Researcher: Our target is a helix-hairpin-helix domain-containing protein from Flavobacteriales, possibly just one domain of it, and the binder is a nanobody.

Target: MPREKLTEEDLLKAGIGYSLIADTKYFSVKEIKNVFPNMKFNIDNIRDHPEIGRCVRVVDIEPMTDFDISIRKFNRKK

Starting nanobody: QVQLVESGGGSVQAGGSLRLSCAASGVTSDIDYMGWFRQAPGKQREFVAAINTGDGTTYYADSVKGRFTITRDNAKNTMYLQMDSLKPEDTAVYYCNAETPLDDTIVREYWGQGTQVTVSS

The two are predicted to dock like this:
């Protein structure tokens, strides 16, 4: 069984805002970052929505590894 | 979009060497990570090696340290995995992977279609 992964259901339970585009949910980037700051979100599509702003189709949600954190700290200073 | 194309896979005897290549094309300027994963039949995909495209720092799984070397050329569009002292347990499909960040926790991930590596005893 996958360990510590989250699913779309977890986003819905957390009340993350989304829009429906062609029956596909696109979740608010701002809310994802606010509610799940220590999770890495793999996405495959981006939309800009007039009410919720930048939103994304989420493919996978995993805990940030030490490797991920190391890369992000370096690249954030850019 | 980014497209990744692997090459260099094949069959070798134990103790042999192979060099895998991963050519990235498309909008590649935002790639902040390139790496290799592998998956043997009946096993979960596992991390092999990665390179931070910003500062060139490399990372290796313990199982390959000292035997595999990841590099990236000056054009910054092709990554290589030099695999030395190959063992039968290195047999797997090897996938090239890249990430482009939307921000520090949201990434767009790209994968190649994989290249088979087979190591015979």
């Amino acid at each position: 069984m996958p360990r510590e992964k989250l699913t779309e259901e977890d986003l819905l339970k957390a009340g993350i805002g989304y829009s429906l585009i062609a029956d596909t949910k696109y979740f608010s980037v701002k809310e994802i970052k606010n509610v799940f700051p220590n999770m890495k979100f793999n996405i495959d599509n981006i939309r800009d929505h007039p009410e919720i702003g930048r939103c994304v189709r989420v493919v996978d949600i995993e805990p940030m590894t030490d490797f991920d954190i190391s890369i992000r700290k370096f690249n954030r200073k850019k | 979009q980014v497209q990744l194309v692997e090459s260099g896979g094949g069959s070798v005897q134990a103790g042999g060497s192979l060099r895998l290549s991963c050519a990235a094309s498309g909008v590649t300027s935002d790639i902040d990570y390139m790496g290799w994963f592998r998956q043997a039949p009946g096993k979960q995909r596992e991390f092999v090696a990665a390179i931070n495209t910003g500062d060139g720092t490399t990372y290796y799984a313990d199982s390959v340290k000292g035997r595999f070397t990841i590099t990236r050329d000056n054009a910054k569009n092709t990554m290589y995995l030099q695999m030395d002292s190959l063992k039968p347990e290195d047999t797997a499909v090897y996938y090239c992977n890249a990430e482009t960040p939307l921000d520090d926790t949201i990434v767009r991930e790209y994968w190649g279609q994989g290249t088979q590596v087979t190591v015979s005893s």

Where is the site?

Modeller: It spans the target's strand around F41, the helix carrying K33 and the helical stretch from F67 to R76. The nanobody's CDR3 pairs with the strand, while CDR1 and CDR2 face that last stretch. Numbering is sequential along each chain, with no antibody scheme. The structures and every shift in binding come from computation, and no measurement confirms them.

Researcher: What about D103V in CDR3, where the aspartate makes a salt bridge with target K33?

Modeller: This variant is expected to be a weaker binder, and it has no reliably predicted placement. Valine probably gives up the charge pairing without offering anything in return. The starting nanobody remains the working design.

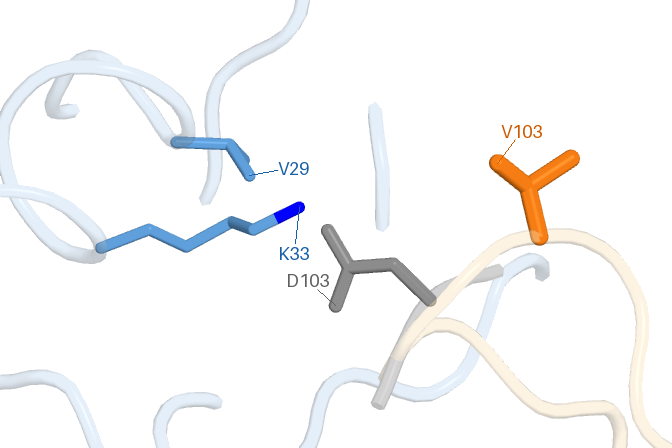
D103V beside target V29 and K33, with the old side chain gray, the new one orange and target residues blue. Here and below, any dashes link polar atoms that lie close in one sampled model; only those that persist from model to model count as bonds in the text.

Researcher: Next door is D104E. That aspartate rests against target R76 and hydrogen-bonds to target R72 through the backbone.

Modeller: Predicted binding is about the same, so D104 stays. Glutamate preserves the backbone bond and forms a salt bridge with target R76, but an exposed ion pair may gain little over contact with water.

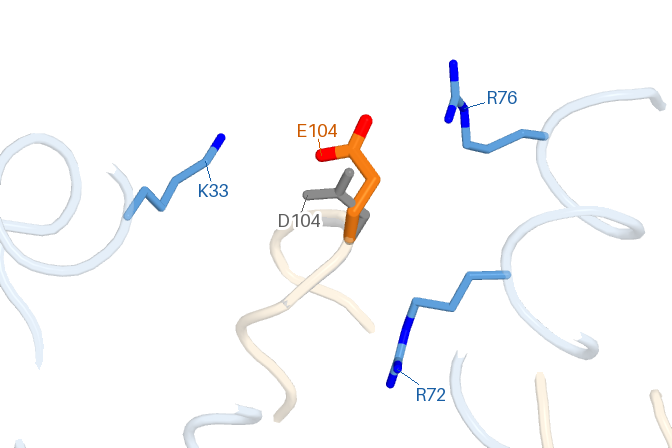
D104E with target K33, R72 and R76.

Researcher: And G54R in CDR2, where the glycine has no consistent target contact?

Modeller: It is expected to bind much as before, and is not kept. Arginine finds no lasting partner either. Contacts appear elsewhere, including binder E109 with target K40, without a net benefit.

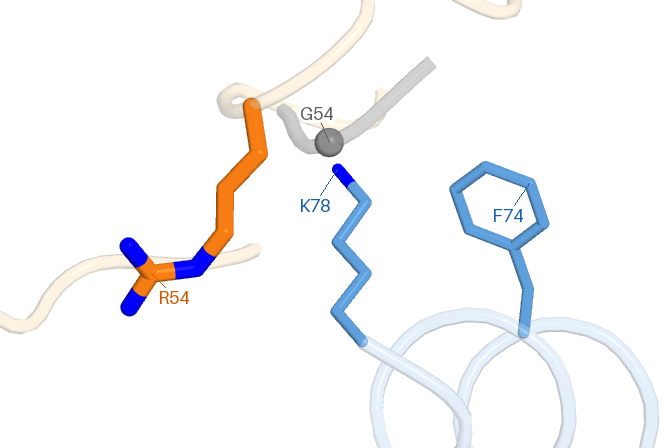
G54R with target F74 and K78.

Researcher: Take I106S+E109T in CDR3. The isoleucine nestles among target V29, I32, F41 and I43, and the glutamate hydrogen-bonds to target N42.

Modeller: The pair is expected to make a weaker binder, with an uncertain binding geometry, so we drop it. Small, polar serine would plausibly leave that hydrophobic pocket unfilled, though the two replacements cannot be judged separately.

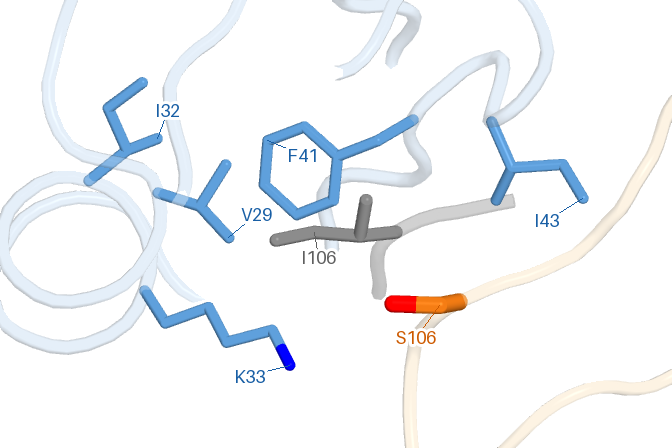
I106S with target V29, I32, K33, F41 and I43.

Researcher: What does V107E do? This valine lies against target K40 and N42, and its backbone pairs with target F41 and I43.

Modeller: We expect a weaker binder and retain V107. No dependable complex emerges. Valine's branched side chain favors an extended strand, so glutamate may unsettle the backbone pairing, despite the target lysine nearby.

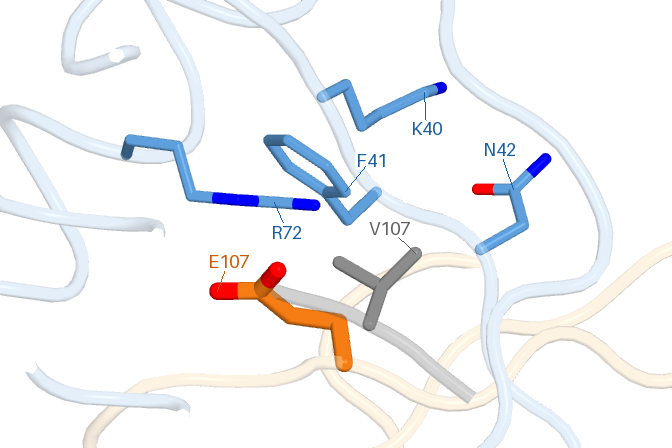
V107E laid onto the earlier design's pose, with target K40, F41, N42 and R72.

Researcher: In CDR1 there is Y33W. The tyrosine leans on target F67 and I71.

Modeller: Expected strength is essentially unchanged, and the tyrosine stays. Tryptophan touches target I71 but no longer F67, while binder Y59 gains target S70 and binder E109 pairs with target K40. The losses and gains may cancel.

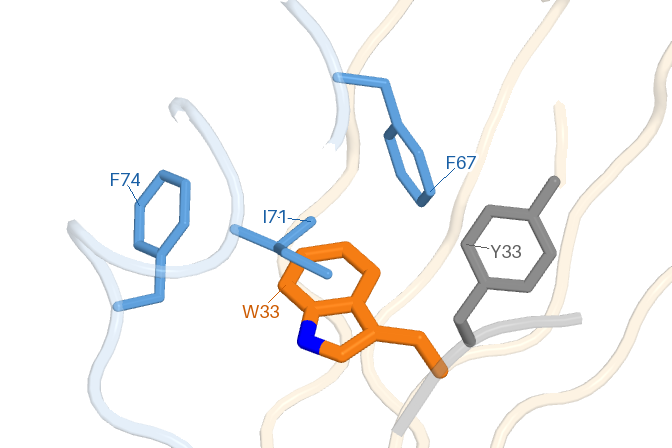
Y33W with target F67, I71 and F74.

Researcher: How about T100R, at a CDR3 threonine with no regular hold on the target?

Modeller: That is expected to be a much stronger binder, and it becomes the working design. The arginine has no persistent target contact itself. Elsewhere, binder P101 meets target R72, binder T105 meets target M64, and framework R45 forms a salt bridge with target E62. An indirect effect on the loop's shape is possible, but the contacts leave the size of the gain unexplained.

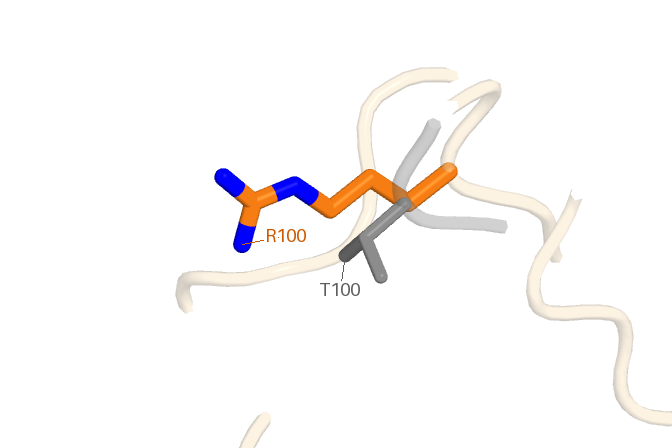
T100R, with no target residue close enough to be drawn.

Researcher: Then Y33F, with the tyrosine now touching target I71 and N75?

Modeller: The prediction is a weaker binder, so it is set aside. Phenylalanine holds target I71 but not N75, and binder P101 loses target R72. Only a hydroxyl is removed, which suggests that a polar group is useful at this edge of the helix.

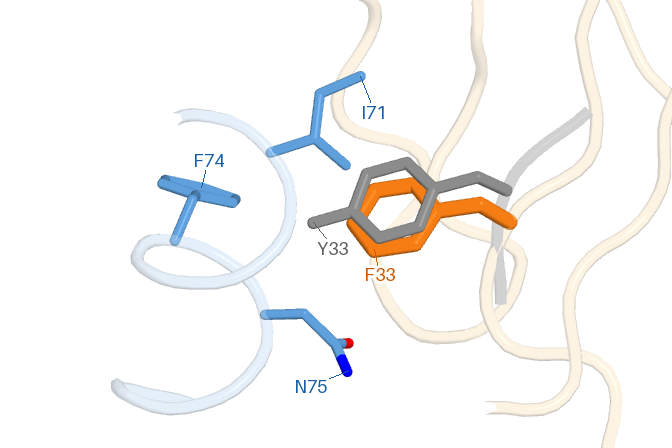
Y33F with target I71, F74 and N75.

Researcher: Consider E99V in CDR3. The glutamate pairs with target R72 but also sits near the like-charged target D68.

Modeller: This one is expected to be a weaker binder, and E99 stays. Valine makes no stable target contact, and the bridge from binder R45 to target E62 also disappears. The glutamate's attraction to a basic neighbour seems to outweigh its repulsion from the acidic one.

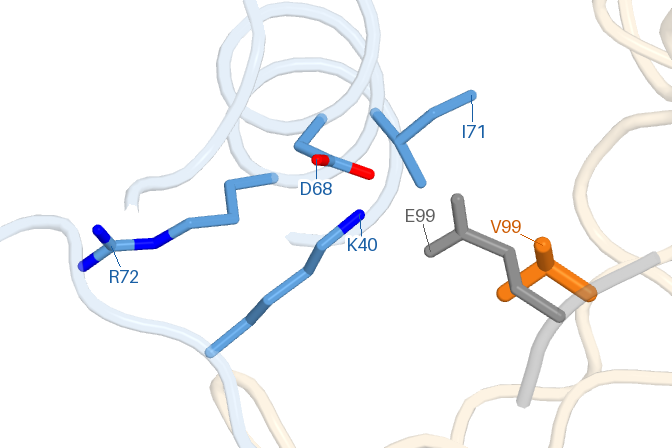
E99V with target K40, D68, I71 and R72.

Researcher: What of Y59M, where the CDR2 tyrosine covers target F67 and I71?

Modeller: A weaker binder is expected, so we keep Y59. Methionine reaches only target F67, while binder T105 and I106 lose target M64 and F41, respectively. A broad, rigid ring probably seats the nanobody on this helix better than a flexible chain does.

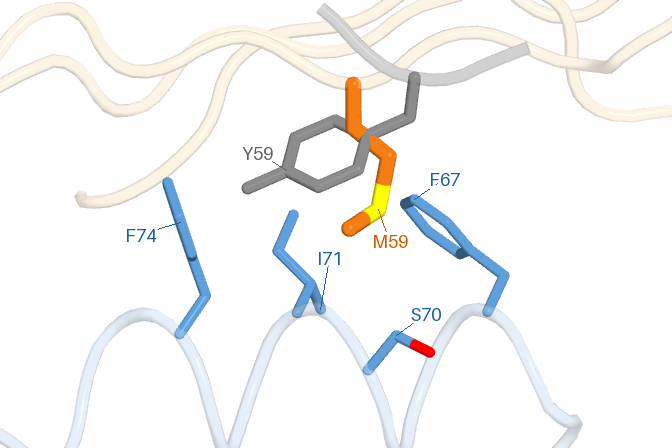
Y59M with target F67, S70, I71 and F74.

Researcher: And D32Y+L102I? The CDR1 aspartate currently has a salt bridge with target K78, and the CDR3 leucine touches target I43.

Modeller: Together they are expected to give a weaker binder, and neither is adopted. The tyrosine settles against target N75, and the isoleucine contacts target I43 and I46. Losing the salt bridge may cost more than the added packing returns, but either replacement could be responsible.

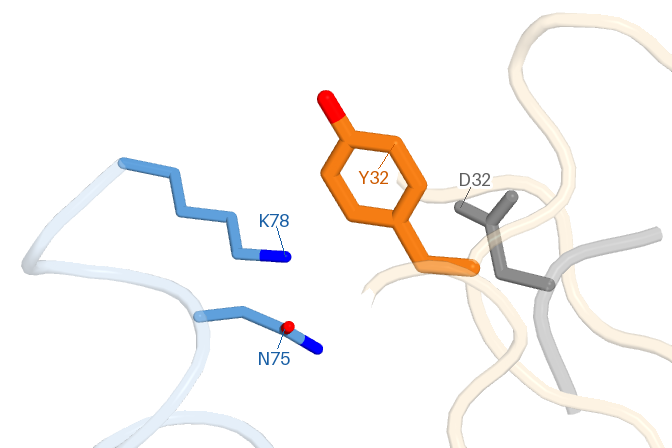
D32Y with target N75 and K78.

Researcher: How does A50I fare? That CDR2 alanine sits against target F67.

Modeller: It is expected to be a far weaker binder, so alanine remains. Isoleucine still touches target F67, but binder T57 gains target F74 and binder T105 loses target M64. I infer that the space is tight and the extra bulk shifts the nanobody on the helix.

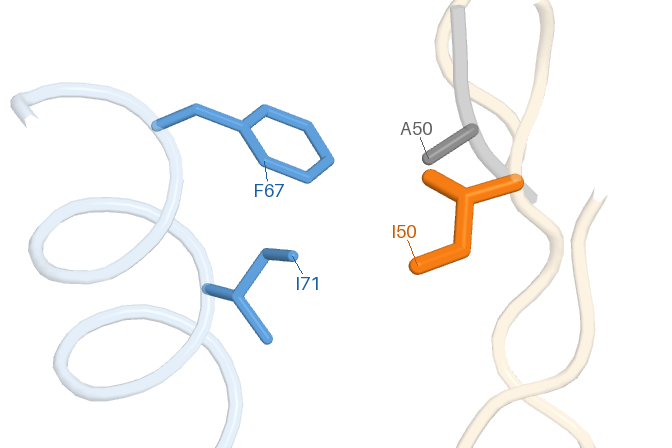
A50I with target F67 and I71.

Researcher: Now N52S+I106V. The CDR2 asparagine has no steady partner, and the isoleucine contacts target F41 and I43.

Modeller: The variant is expected to be a weaker binder and goes no further. Serine is also unengaged, and valine keeps both neighbours, though binder P101 loses target R72 and binder R45 loses target E62. Valine may underfill the pocket, but the serine's share is unknown.

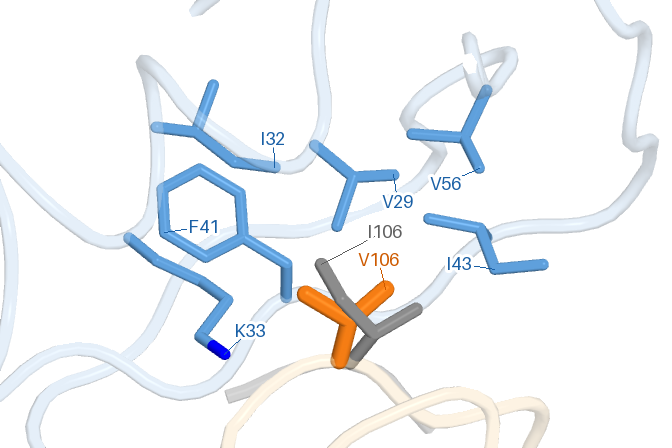
I106V with target V29, I32, K33, F41, I43 and V56.

Researcher: What about Y33M+D103V? The tyrosine touches target I71 and N75, and the aspartate now bridges to target K33 and R76.

Modeller: Here a much weaker binder is expected, and the working design stands. The modelling cannot place it with confidence. Both positions lose polar groups, which may compound the harm. D103V alone is unfavorable in the starting nanobody, so the methionine need not bear all the blame.

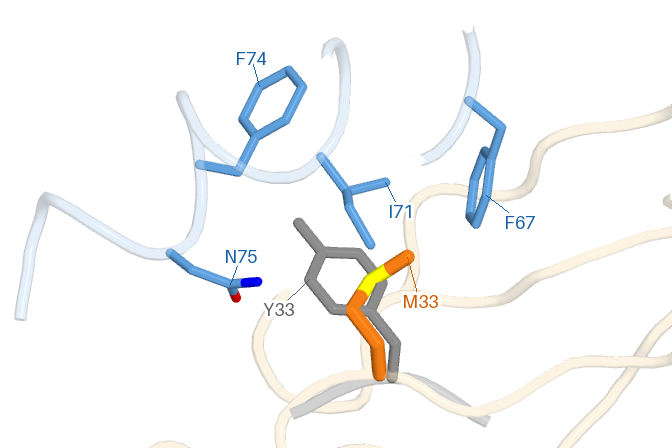
Y33M laid onto the earlier design's pose, with target F67, I71, F74 and N75.

Researcher: Take P101G+T105W in CDR3. The proline rests on target R72. The threonine touches target P37 and M64 and pairs with the backbone of target F41.

Modeller: This combination is expected to be a far weaker binder, with no trustworthy docked arrangement, and is discarded. Glycine could loosen the loop, and tryptophan could crowd the strand pairing. Their effects cannot be disentangled here.

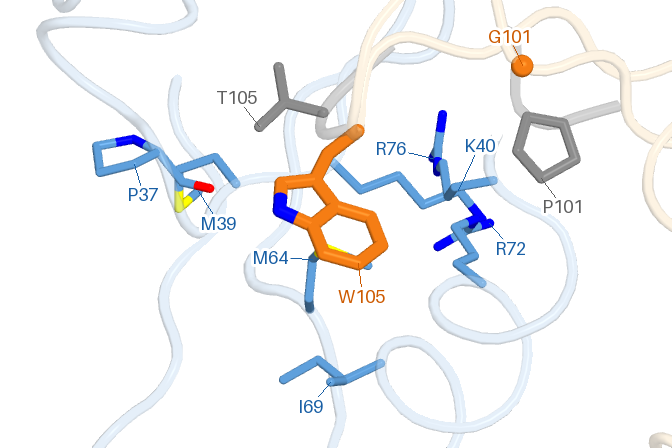
P101G+T105W with target P37, M39, K40, M64, I69, R72 and R76.

Researcher: And D103N, at the aspartate that pairs with target K33 and R76?

Modeller: We expect a weaker binder and leave it out. Asparagine only grazes target V29 and K33, and both salt bridges are gone. Since its shape is nearly the same, the likely cost is losing the charge without gaining another interaction.

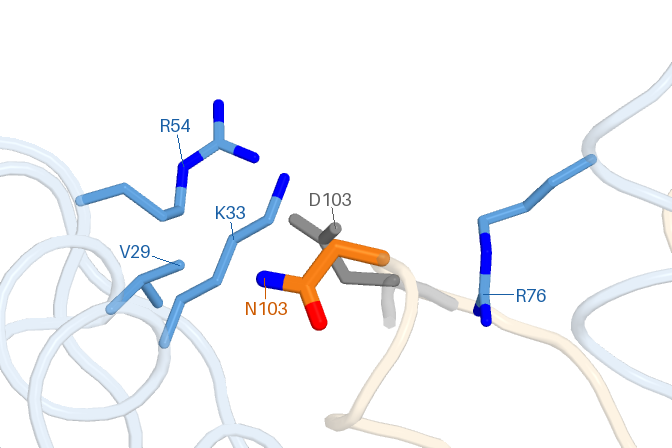
D103N with target V29, K33, R54 and R76.

Researcher: What happens with P101I, where the proline lies against target R72?

Modeller: It is expected to be a stronger binder, and joins T100R in the working design. Isoleucine just brushes target I71 and R72, while binder D104 gains a salt bridge with target R72. Releasing proline's backbone constraint may let the loop settle better, as the new side chain's own contacts explain little.

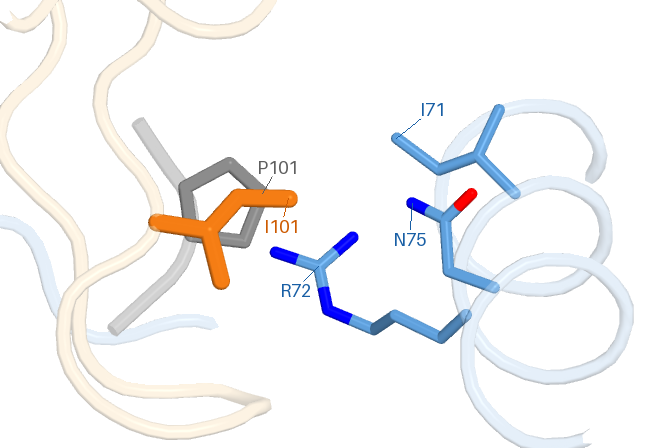
P101I with target I71, R72 and N75.

Researcher: Then Y33K+D103Y. The tyrosine touches target I71 and hydrogen-bonds to target N75, and the aspartate has its salt bridge with target K33.

Modeller: The pair is expected to make a stronger binder, and both enter the working design. The new lysine stretches along target F67 and I71 and pairs with target D68, although the like-charged target K40 is close. The new tyrosine lies on target V29 and hydrogen-bonds to target R54, reach that valine and asparagine lack. Binder N52 and D55 also gain target I71 and F74, respectively, while some other contacts lapse. Each replacement plausibly trades old partners for new ones, but neither can be credited alone.

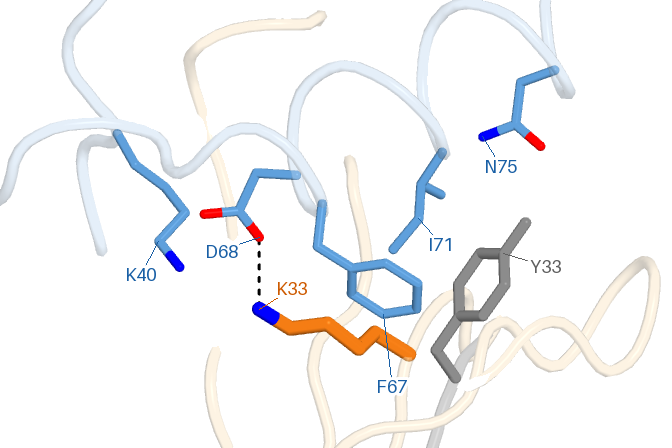
Y33K with target K40, F67, D68, I71 and N75.

Researcher: How about D32E, now that this aspartate hydrogen-bonds to target N75?

Modeller: That variant is expected to be a weaker binder, so D32 stays. Glutamate keeps the hydrogen bond and adds packing against target N75, but binder D104 loses its bridge to target R76 and binder R108 loses target D44. The longer chain may nudge the interface out of position.

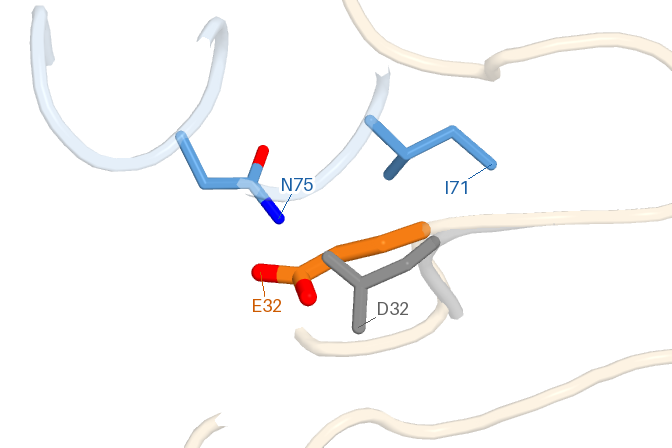
D32E with target I71 and N75.

Researcher: Which design comes out best overall?

Modeller: The one carrying Y33K+T100R+P101I+D103Y. It is expected to be a far stronger binder than the starting nanobody, and its interface is predicted with confidence.

Final nanobody: QVQLVESGGGSVQAGGSLRLSCAASGVTSDIDKMGWFRQAPGKQREFVAAINTGDGTTYYADSVKGRFTITRDNAKNTMYLQMDSLKPEDTAVYYCNAERILYDTIVREYWGQGTQVTVSS

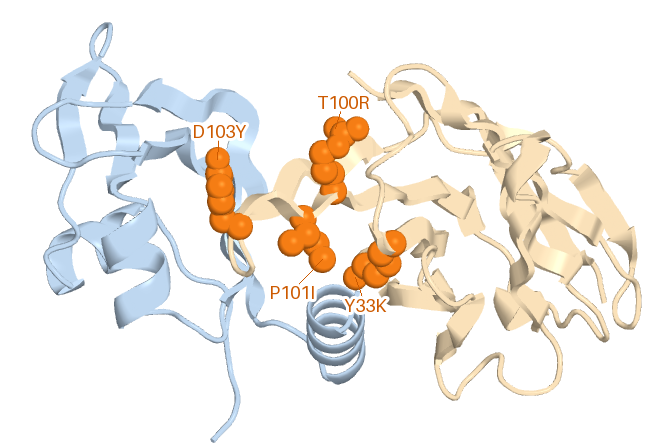
The whole final complex, with the target pale blue, the binder pale orange and side chains that differ from the start as orange spheres.

Researcher: So what does this target want from a binder?

Modeller: The predictions favor a CDR3 that pairs with the target's strand at F41 and I43, using compact, branched side chains at binder T105 and V107. Between them, binder I106 fills the hydrophobic pocket of target I32, F41, I43 and V56. Earlier in the loop they favor arginine at 100 and isoleucine at 101, apparently for indirect reasons.

Against target F67, they favor a small binder residue at 50 and an aromatic one at 59. Around this core, they favor acidic side chains at binder 99 and 104, facing target K40 and R76, and a short aspartate at binder 32 for target N75. Binder lysine 33 and tyrosine 103 are favored as a pair, reaching target D68 and R54.

The predictions argue against bulk at binder 50, glutamate at 107, and removing the charge at 99 or 103 with no compensating contact. Shrinking binder 106 or enlarging 105 also looks risky, although that evidence comes only from paired replacements.